# Nanobody mutations against a Rap1a immunity protein domain

The target was a Rap1a immunity protein domain-containing protein from Comamonadaceae.

Target sequence, possibly one domain of the protein: MKHPPTLTHLFKTTAWLLATTLCTAHAMSLRELQALSQSEPQGENYANYYLAGVMEGAMEAHLKDARHGARPTLCLSGRAPPPTMARRLLDAELQRHPDVYEADMPVQLVLTNALAASYPCK

Starting nanobody, numbered sequentially like the target: EVQLVESGGGLVQAGGSLRLSCAASGFTIEDGLTTWYRQAPGKEREWVAAIGINDRTKYADSVKGRFTISRDNSKNTVYLQMNSLKPEDTAVYYCNVNILTTVHHSEEYWGQGTQVTVSS

Folding the sequences together gives this model.
């Protein structure tokens, strides 16, 4: 298996550097979250903190869409889930659908699906 | 108020066993990340084992296969079962708990430490 020469790689790197200055920030992937969880004993705590923020953001985005007329897909029964629920929801969704989520998929996608599954509207 | 109380340390012969306990009051230990650390005289404090939400566990390489971390949610207590103890396991063992209280804040609690001494 052969790769292009270093000069070709250098030109590609220059073009990608210009492209990356135009890219928006991306949410953490499942692979990146797992790496954070494994980085040290407190890495799991940092991962859980990130998950809580993602869950809060997903819920707020849903409420904004509902205020602008979108049909609700999430019904919280009068109470927001506690921040520790984010890890429980993520783990349950991944266990429920072991073949659906690729490692490079964003954590926000998984949590959004987990919230809809756990808090459906009637 | 919030308390984190360690127990179960003591003197044991090499090859023996001890079980450390970390009992919490004022919060639900199941919702936190509990980490056991140890510090021997003249050495830096090092982590030993951790247990988090959904019983997600980790072990330092030096204790894998010998130590088991577990949690009894009905007693609000985390345990460290230490088997096949060696003199190099001699240290003060500390229980640490980190728990999210809001999406912007976590609380950190430490026990006072319990001495484990393993004689040859």
């Amino acid at each position: 298996m052969k790769h292009p020469p270093t000069l070709t790689h250098l030109f590609k790197t220059t073009a990608w550097l210009l492209a990356t200055t135009l890219c928006t920030a991306h949410a953490m992937s499942l692979r990146e979250l797992q790496a954070l969880s494994q980085s040290e004993p407190q890495g799991e705590n940092y991962a859980n903190y990130y998950l809580a923020g993602v869950m809060e953001g997903a819920m707020e985005a849903h409420l904004k869409d509902a205020r602008h007329g979108a049909r609700p897909t999430l019904c919280l029964s009068g109470r927001a889930p506690p921040p520790t629920m984010a890890r429980r929801l993520l783990d349950a969704e991944l266990q429920r659908h072991p073949d659906v989520y690729e490692a490079d998929m964003p954590v926000q996608l998984v949590l959004t699906n987990a919230l809809a599954a756990s808090y459906p509207c009637k | 108020e919030v308390q984190l109380v360690e127990s179960g340390g003591g003197l044991v012969q090499a090859g023996g066993s001890l079980r450390l306990s970390c009992a919490a009051s004022g919060f639900t230990i199941e919702d936190g990340l509990t980490t056991w650390y140890r510090q021997a005289p003249g050495k830096e404090r090092e982590w030993v084992a951790a247990i988090g939400i959904n019983d997600r566990t980790k072990y330092a390489d030096s204790v894998k296969g010998r130590f088991t971390i577990s949690r009894d949610n009905s007693k609000n207590t985390v345990y460290l079962q230490m088997n096949s103890l060696k003199p190099e396991d001699t240290a003060v063992y500390y229980c640490n708990v980190n728990i999210l209280t809001t999406v912007h804040h976590s609380e950190e609690y430490w026990g006072q430490g319990t001495q484990v001494t393993v004689s040859s």

None of these binders was made or tested, and all structures and outcomes were computed.

## S106M

S106M in the binder's CDR3 was expected to raise affinity for the target. The serine had only grazed target N45, whereas methionine packed against it. The longer, flexible side chain probably reached helix surface that serine left uncovered. This mutant became the parent.

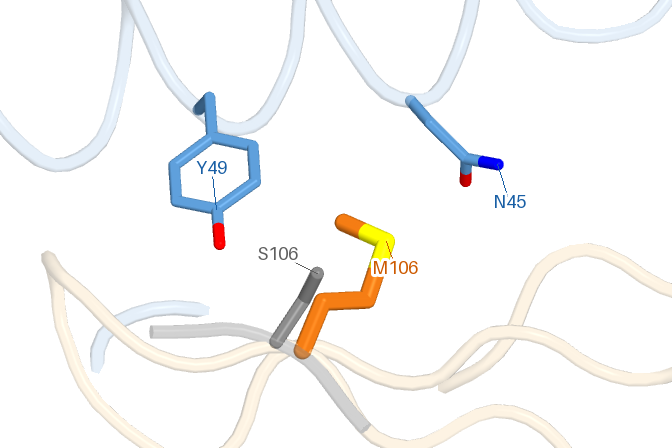
S106M, with the old side chain in gray, the new one in orange, and target N45 and Y49 in blue. Each close-up shows one of several predicted models, with close polar atoms joined by dashes; a bond that most other predictions lack is treated as absent in the text.

## E30D

Compared with the parent, the E30D mutant ranked about equally for predicted binding. Either acid at this CDR1 position formed a salt bridge and a backbone hydrogen bond with target R88, so the pairing appeared to tolerate a shorter side chain. Binder R56 lost its hydrogen bond to target Q34 at no evident cost. The parent was kept.

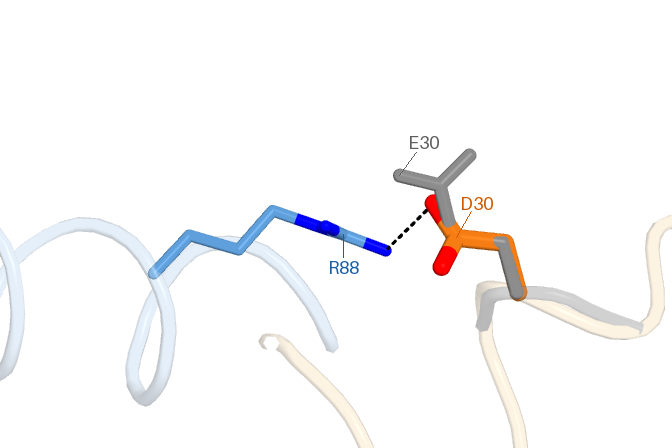
E30D beside target R88.

## K58H/E108L

With K58H/E108L, the modelled interaction was severely undermined. In CDR2, K58 had hydrogen-bonded to the backbone of target S37 and E40 and lain against E40 and P41. Histidine engaged target E44 instead, and binder R56 lost its bond to target Q34. CDR3 position 108 made no lasting contact as either residue. Losing lysine's reach to the backbone was the likelier cause, though the mutations were not separated. Neither was retained.

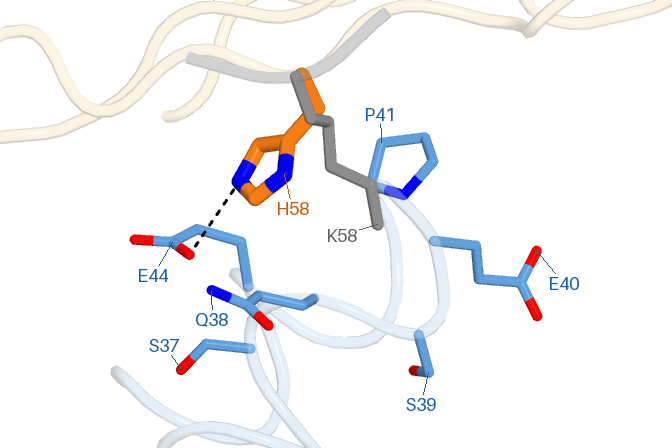
K58H with target S37, Q38, S39, E40, P41 and E44.

## E30Y/R56E

The E30Y/R56E mutant was predicted to engage the target less strongly than the parent did. Y30 kept the backbone hydrogen bond to target R88 but traded the salt bridge for packing. In CDR2, R56 had formed salt bridges with target E44 and D91, while E56 found no stable partner, plausibly because those acids repelled it. Either loss of charge pairing could have mattered, and the pair was dropped.

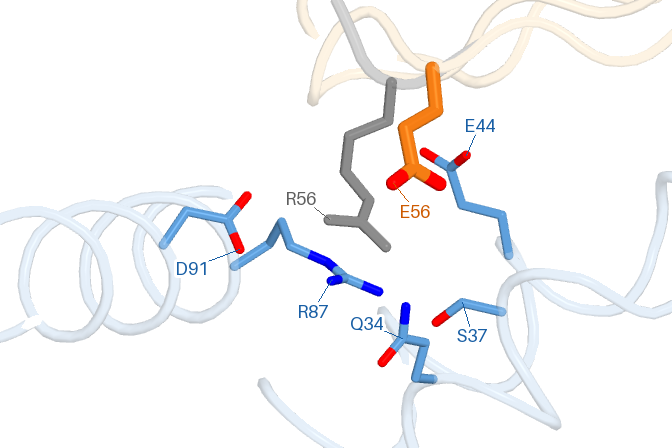
R56E with target Q34, S37, E44, R87 and D91.

## L33M/R56S

L33M/R56S was a probable impairment to binding in the prediction. In CDR1, M33 preserved leucine's contacts with target E44 and N45 and added P41. S56 hydrogen-bonded to target E44, but a short, neutral side chain could not replace arginine's salt bridges. That loss may have outweighed any added packing. The parent stayed unchanged.

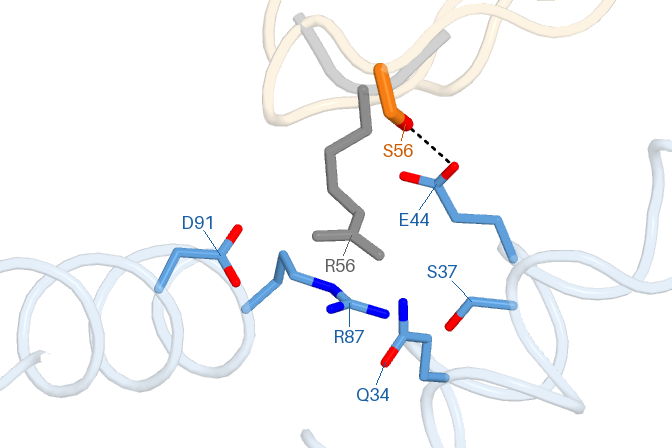
R56S among target Q34, S37, E44, R87 and D91.

## R56T/L100F

The prediction marked R56T/L100F as probably a worse binder. In CDR3, F100 extended leucine's footprint on target Y49 and P83 to N48 and A52. T56, however, held no persistent contact, although binder K58 picked up a salt bridge to target E44. Removing the arginine was the suspected cause, which left the value of phenylalanine unresolved. Both mutations were set aside.

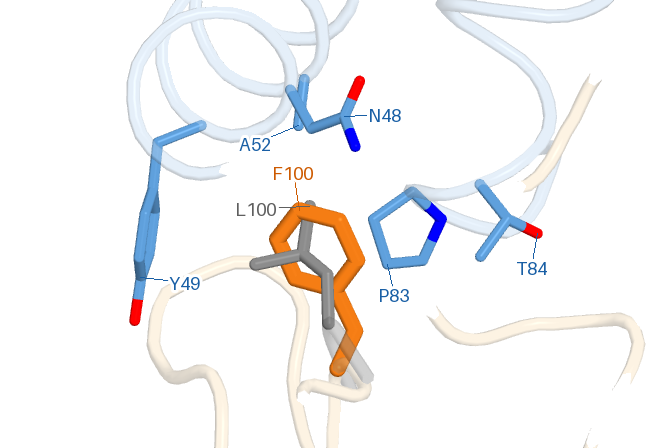
L100F with target N48, Y49, A52, P83 and T84.

## L33I

L33I in the binder was expected to lower affinity for the target. Isoleucine rested against target E44 and N45 just as leucine had, so the contacts did not explain the result. Branching nearer the backbone may have fitted less comfortably. Leucine stayed in the parent.

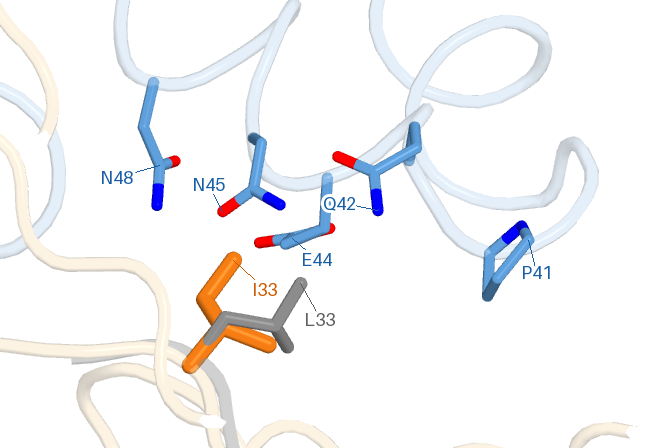
L33I with target P41, Q42, E44, N45 and N48.

## L33R/N98Y

Against the parent, L33R/N98Y ranked lower for predicted binding. R33 hydrogen-bonded to the backbone of target P41 and stayed against E44, but gave up packing with N45. In CDR3, Y98 covered target Q42 as well as the N45 that asparagine had touched. Hydrogen bonds from binder E30 to target R88 and from binder R56 to target Q34 disappeared, suggesting that the added bulk shifted the fit. The mutant was not kept.

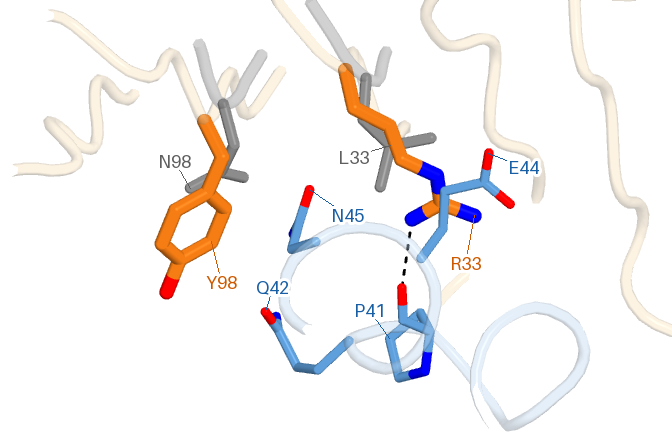
L33R/N98Y with target P41, Q42, E44 and N45.

## L33R

With L33R alone, the predicted strength of the interaction was essentially undisturbed. Arginine again exchanged leucine's packing on target N45 for a hydrogen bond to the P41 backbone, and binder N98 now hydrogen-bonded to target N45. This implicated N98Y, alone or in combination with R33, in the preceding loss. The parent was retained.

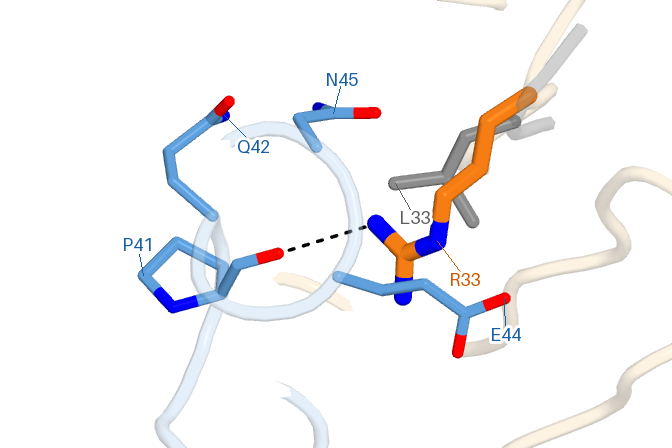
L33R beside target P41, Q42, E44 and N45.

## D31E/R56Y

The D31E/R56Y mutant was computed to engage the target far less strongly than the parent did. In CDR1, D31 had touched target T84 and formed a salt bridge with R88, whereas E31 only hydrogen-bonded to T84. Y56 merely brushed target Q38 and E44, abandoning arginine's salt bridges. Losing charge pairs in both loops probably accounted for the large drop, and neither mutation went forward.

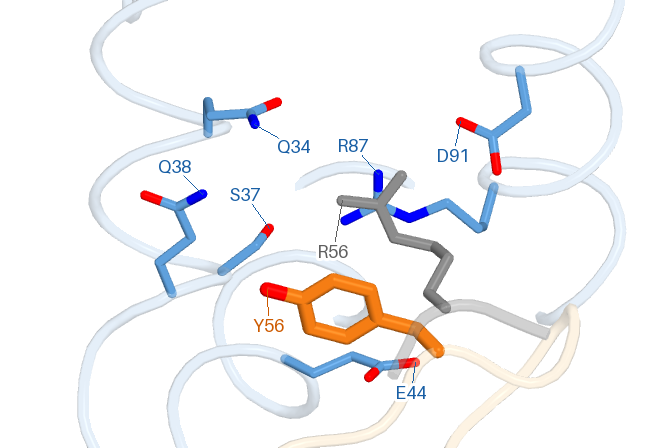
R56Y with target Q34, S37, Q38, E44, R87 and D91.

## L33Q/T35V

L33Q/T35V was a probable improvement in modelled binding. Unlike leucine, Q33 hydrogen-bonded to target N45 and the P41 backbone, while lying against P41 and E44. Also in CDR1, V35 closed onto target P41, which threonine had scarcely reached. Binder A50 joined that packing and K58 gained a salt bridge to target E44, though binder R56 lost its packing there and its bond to target Q34.

An amide plausibly suited the polar helix surface, and valine the nonpolar proline ring, but neither mutation was tried alone. The double mutant became the parent.

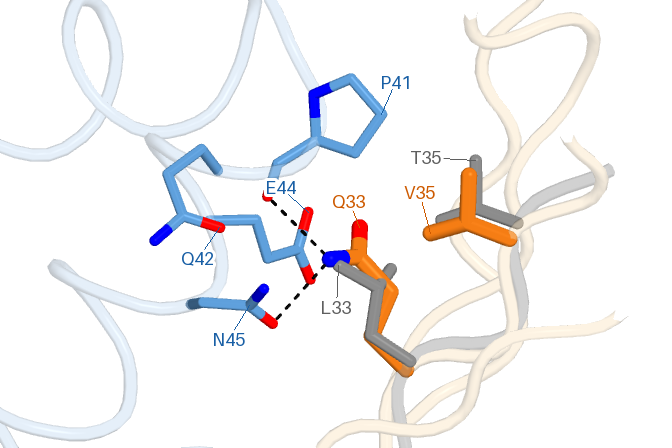
L33Q/T35V with target P41, Q42, E44 and N45.

## N54H

N54H was predicted to be, in all likelihood, a much worse binder. In CDR2, N54 had hydrogen-bonded to target D91. The mutant could not be placed reliably on the target, so its contacts were unknown. The larger ring may have failed to fit where the small amide did. Asparagine was kept.

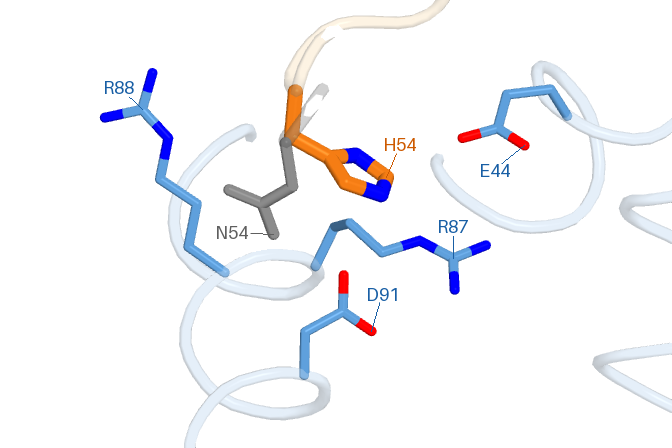
N54H with target E44, R87, R88 and D91.

## N98R/L100S

N98R/L100S in the binder was expected to lower affinity sharply. In the parent, N98 had rested on target N45, and L100 on target Y49 and P83. No trustworthy binding arrangement emerged for the mutant. Serine may have removed a needed hydrophobic contact, or arginine may have crowded the helix. The pair was discarded.

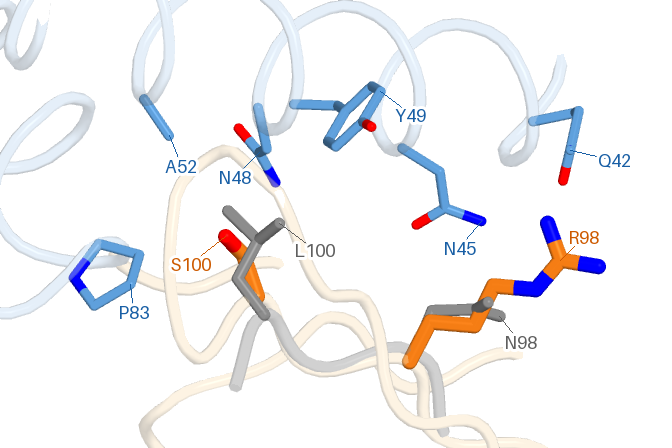
N98R/L100S laid onto the parent's pose, with target Q42, N45, N48, Y49, A52 and P83.

## I53A/T102S

Relative to the parent, I53A/T102S ranked far lower for predicted binding. I53 in CDR2 had lain against target R87 and R88, while T102 in CDR3 only skimmed target P83. The mutant's placement was too uncertain to interpret. Losing isoleucine's nonpolar bulk seemed the likelier cause, although T102S could have contributed. Neither was carried forward.

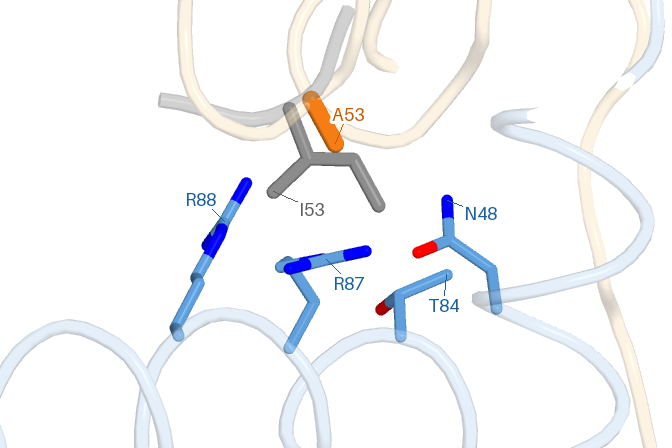
I53A with target N48, T84, R87 and R88.

## I29L/T57I

With I29L/T57I, the modelled interaction was reinforced. Neither position 29 in CDR1 nor 57 in CDR2 touched the target consistently, before or after. Elsewhere, binder I53, N54 and R56 gained packing against target N48, R88 and E44, respectively. Target R88 lost its backbone hydrogen bond with binder E30 and its salt bridge with binder D31, and binder K58 lost its salt bridge to target E44.

The benefit was presumably indirect, perhaps a reseating of CDR2, and could not be assigned to either mutation. This mutant became the parent.

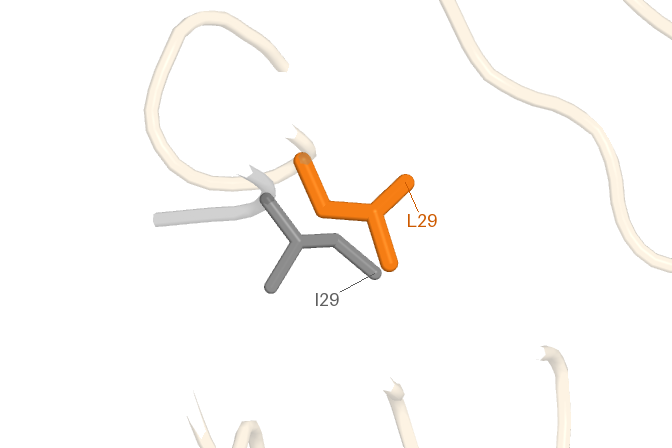
I29L, with no target residue near enough to be drawn.

## V103I/H104Y

The V103I/H104Y mutant was predicted to engage the target about as strongly as the parent did. In CDR3, V103 had covered target A52, E56 and P83, while H104 hydrogen-bonded to target E56 and, through the backbone, Y49. Y104 gave up those bonds and took over valine's patch, and I103 had no regular partner. Continued coverage of that patch may explain the even result. The parent was left as it was.

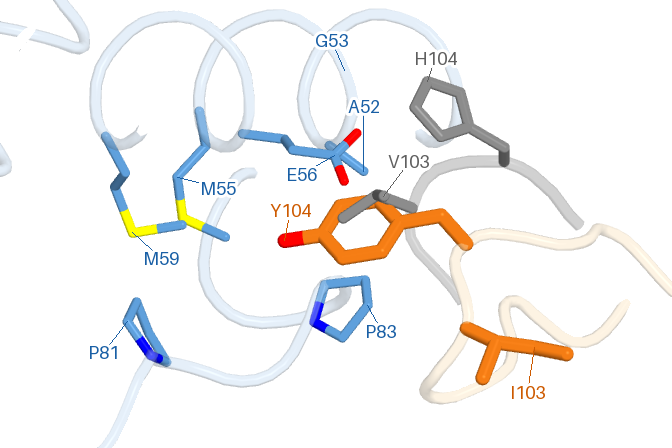
V103I/H104Y with target A52, G53, M55, E56, M59, P81 and P83.

## I53F

I53F was a probable severe impairment to predicted binding. Isoleucine had nestled among target N48, T84, R87 and R88, and the phenylalanine mutant yielded no dependable complex. Together with the alanine-containing mutant, this suggested a site sensitive to size and shape, where hydrophobicity alone was insufficient. Isoleucine was retained.

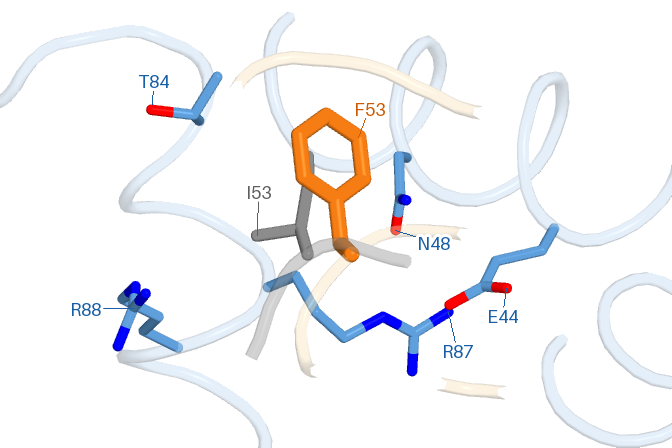
I53F with target E44, N48, T84, R87 and R88.

## R56M/E108W

R56M/E108W came out of the prediction as probably a far worse binder. M56 still lay against target E44 but had no charge to pair with E44 or D91. W108 settled on target Q42, which glutamate had hardly touched. Binder E30 also lost its salt bridge to target R88, and binder Q33 and A50 lost packing with target P41. The result fitted a need for arginine at 56, although tryptophan's share was unknown. The mutant was not adopted.

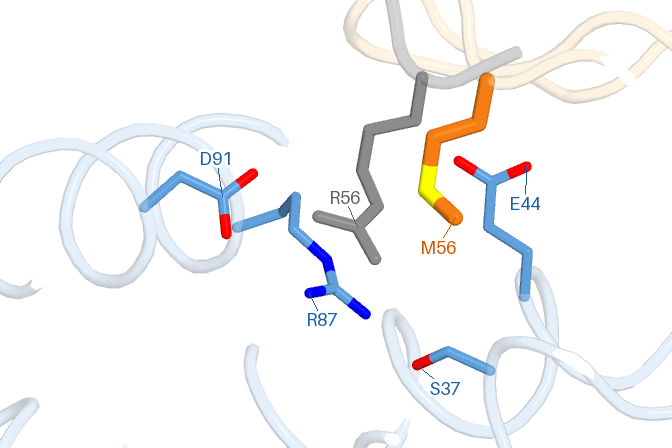
R56M with target S37, E44, R87 and D91.

## I29L/L33Q/T35V/T57I/S106M

The best design carried I29L/L33Q/T35V/T57I/S106M. It ranked far above the starting nanobody for predicted binding, and its interface was modelled with confidence.

Final sequence: EVQLVESGGGLVQAGGSLRLSCAASGFTLEDGQTVWYRQAPGKEREWVAAIGINDRIKYADSVKGRFTISRDNSKNTVYLQMNSLKPEDTAVYYCNVNILTTVHHMEEYWGQGTQVTVSS

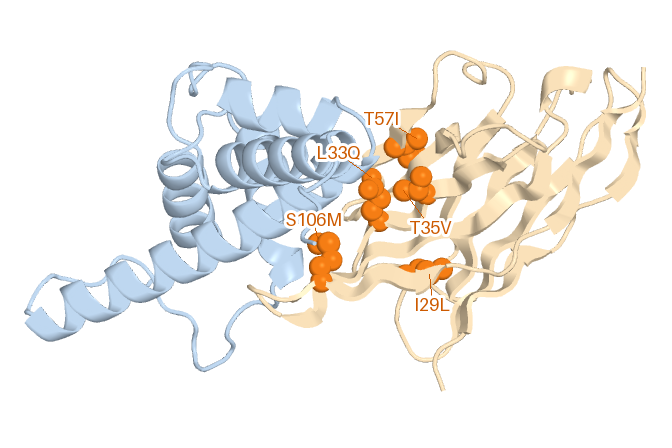
The final complex, with the target in pale blue, the binder in pale orange, and side chains that differ from the start as orange spheres.

## What the target wanted from a binder

The predictions favored a closely matched CDR2. I53 supplied a medium aliphatic side chain against target R87 and R88, N54 a small amide for target D91, R56 a positive charge spanning target E44 and D91, and K58 a long hydrogen-bond donor for the target backbone around S37. Every mutant that replaced R56 fared worse, although each also carried another mutation.

In CDR1, they favored an acid at 30 facing target R88, and polar Q33 together with nonpolar V35 around target P41 and N45. In CDR3, they favored methionine at 106 against target N45 and were consistent with a need for hydrophobic cover over target Y49, A52 and P83. The L29/I57 pair helped without steady contact of its own.

The predictions argued against isoleucine at binder position 33, phenylalanine at 53 and histidine at 54. On the less direct evidence of double mutants, they also discouraged replacing R56 or K58, shrinking I53 or L100, and putting a bulky side chain at 98.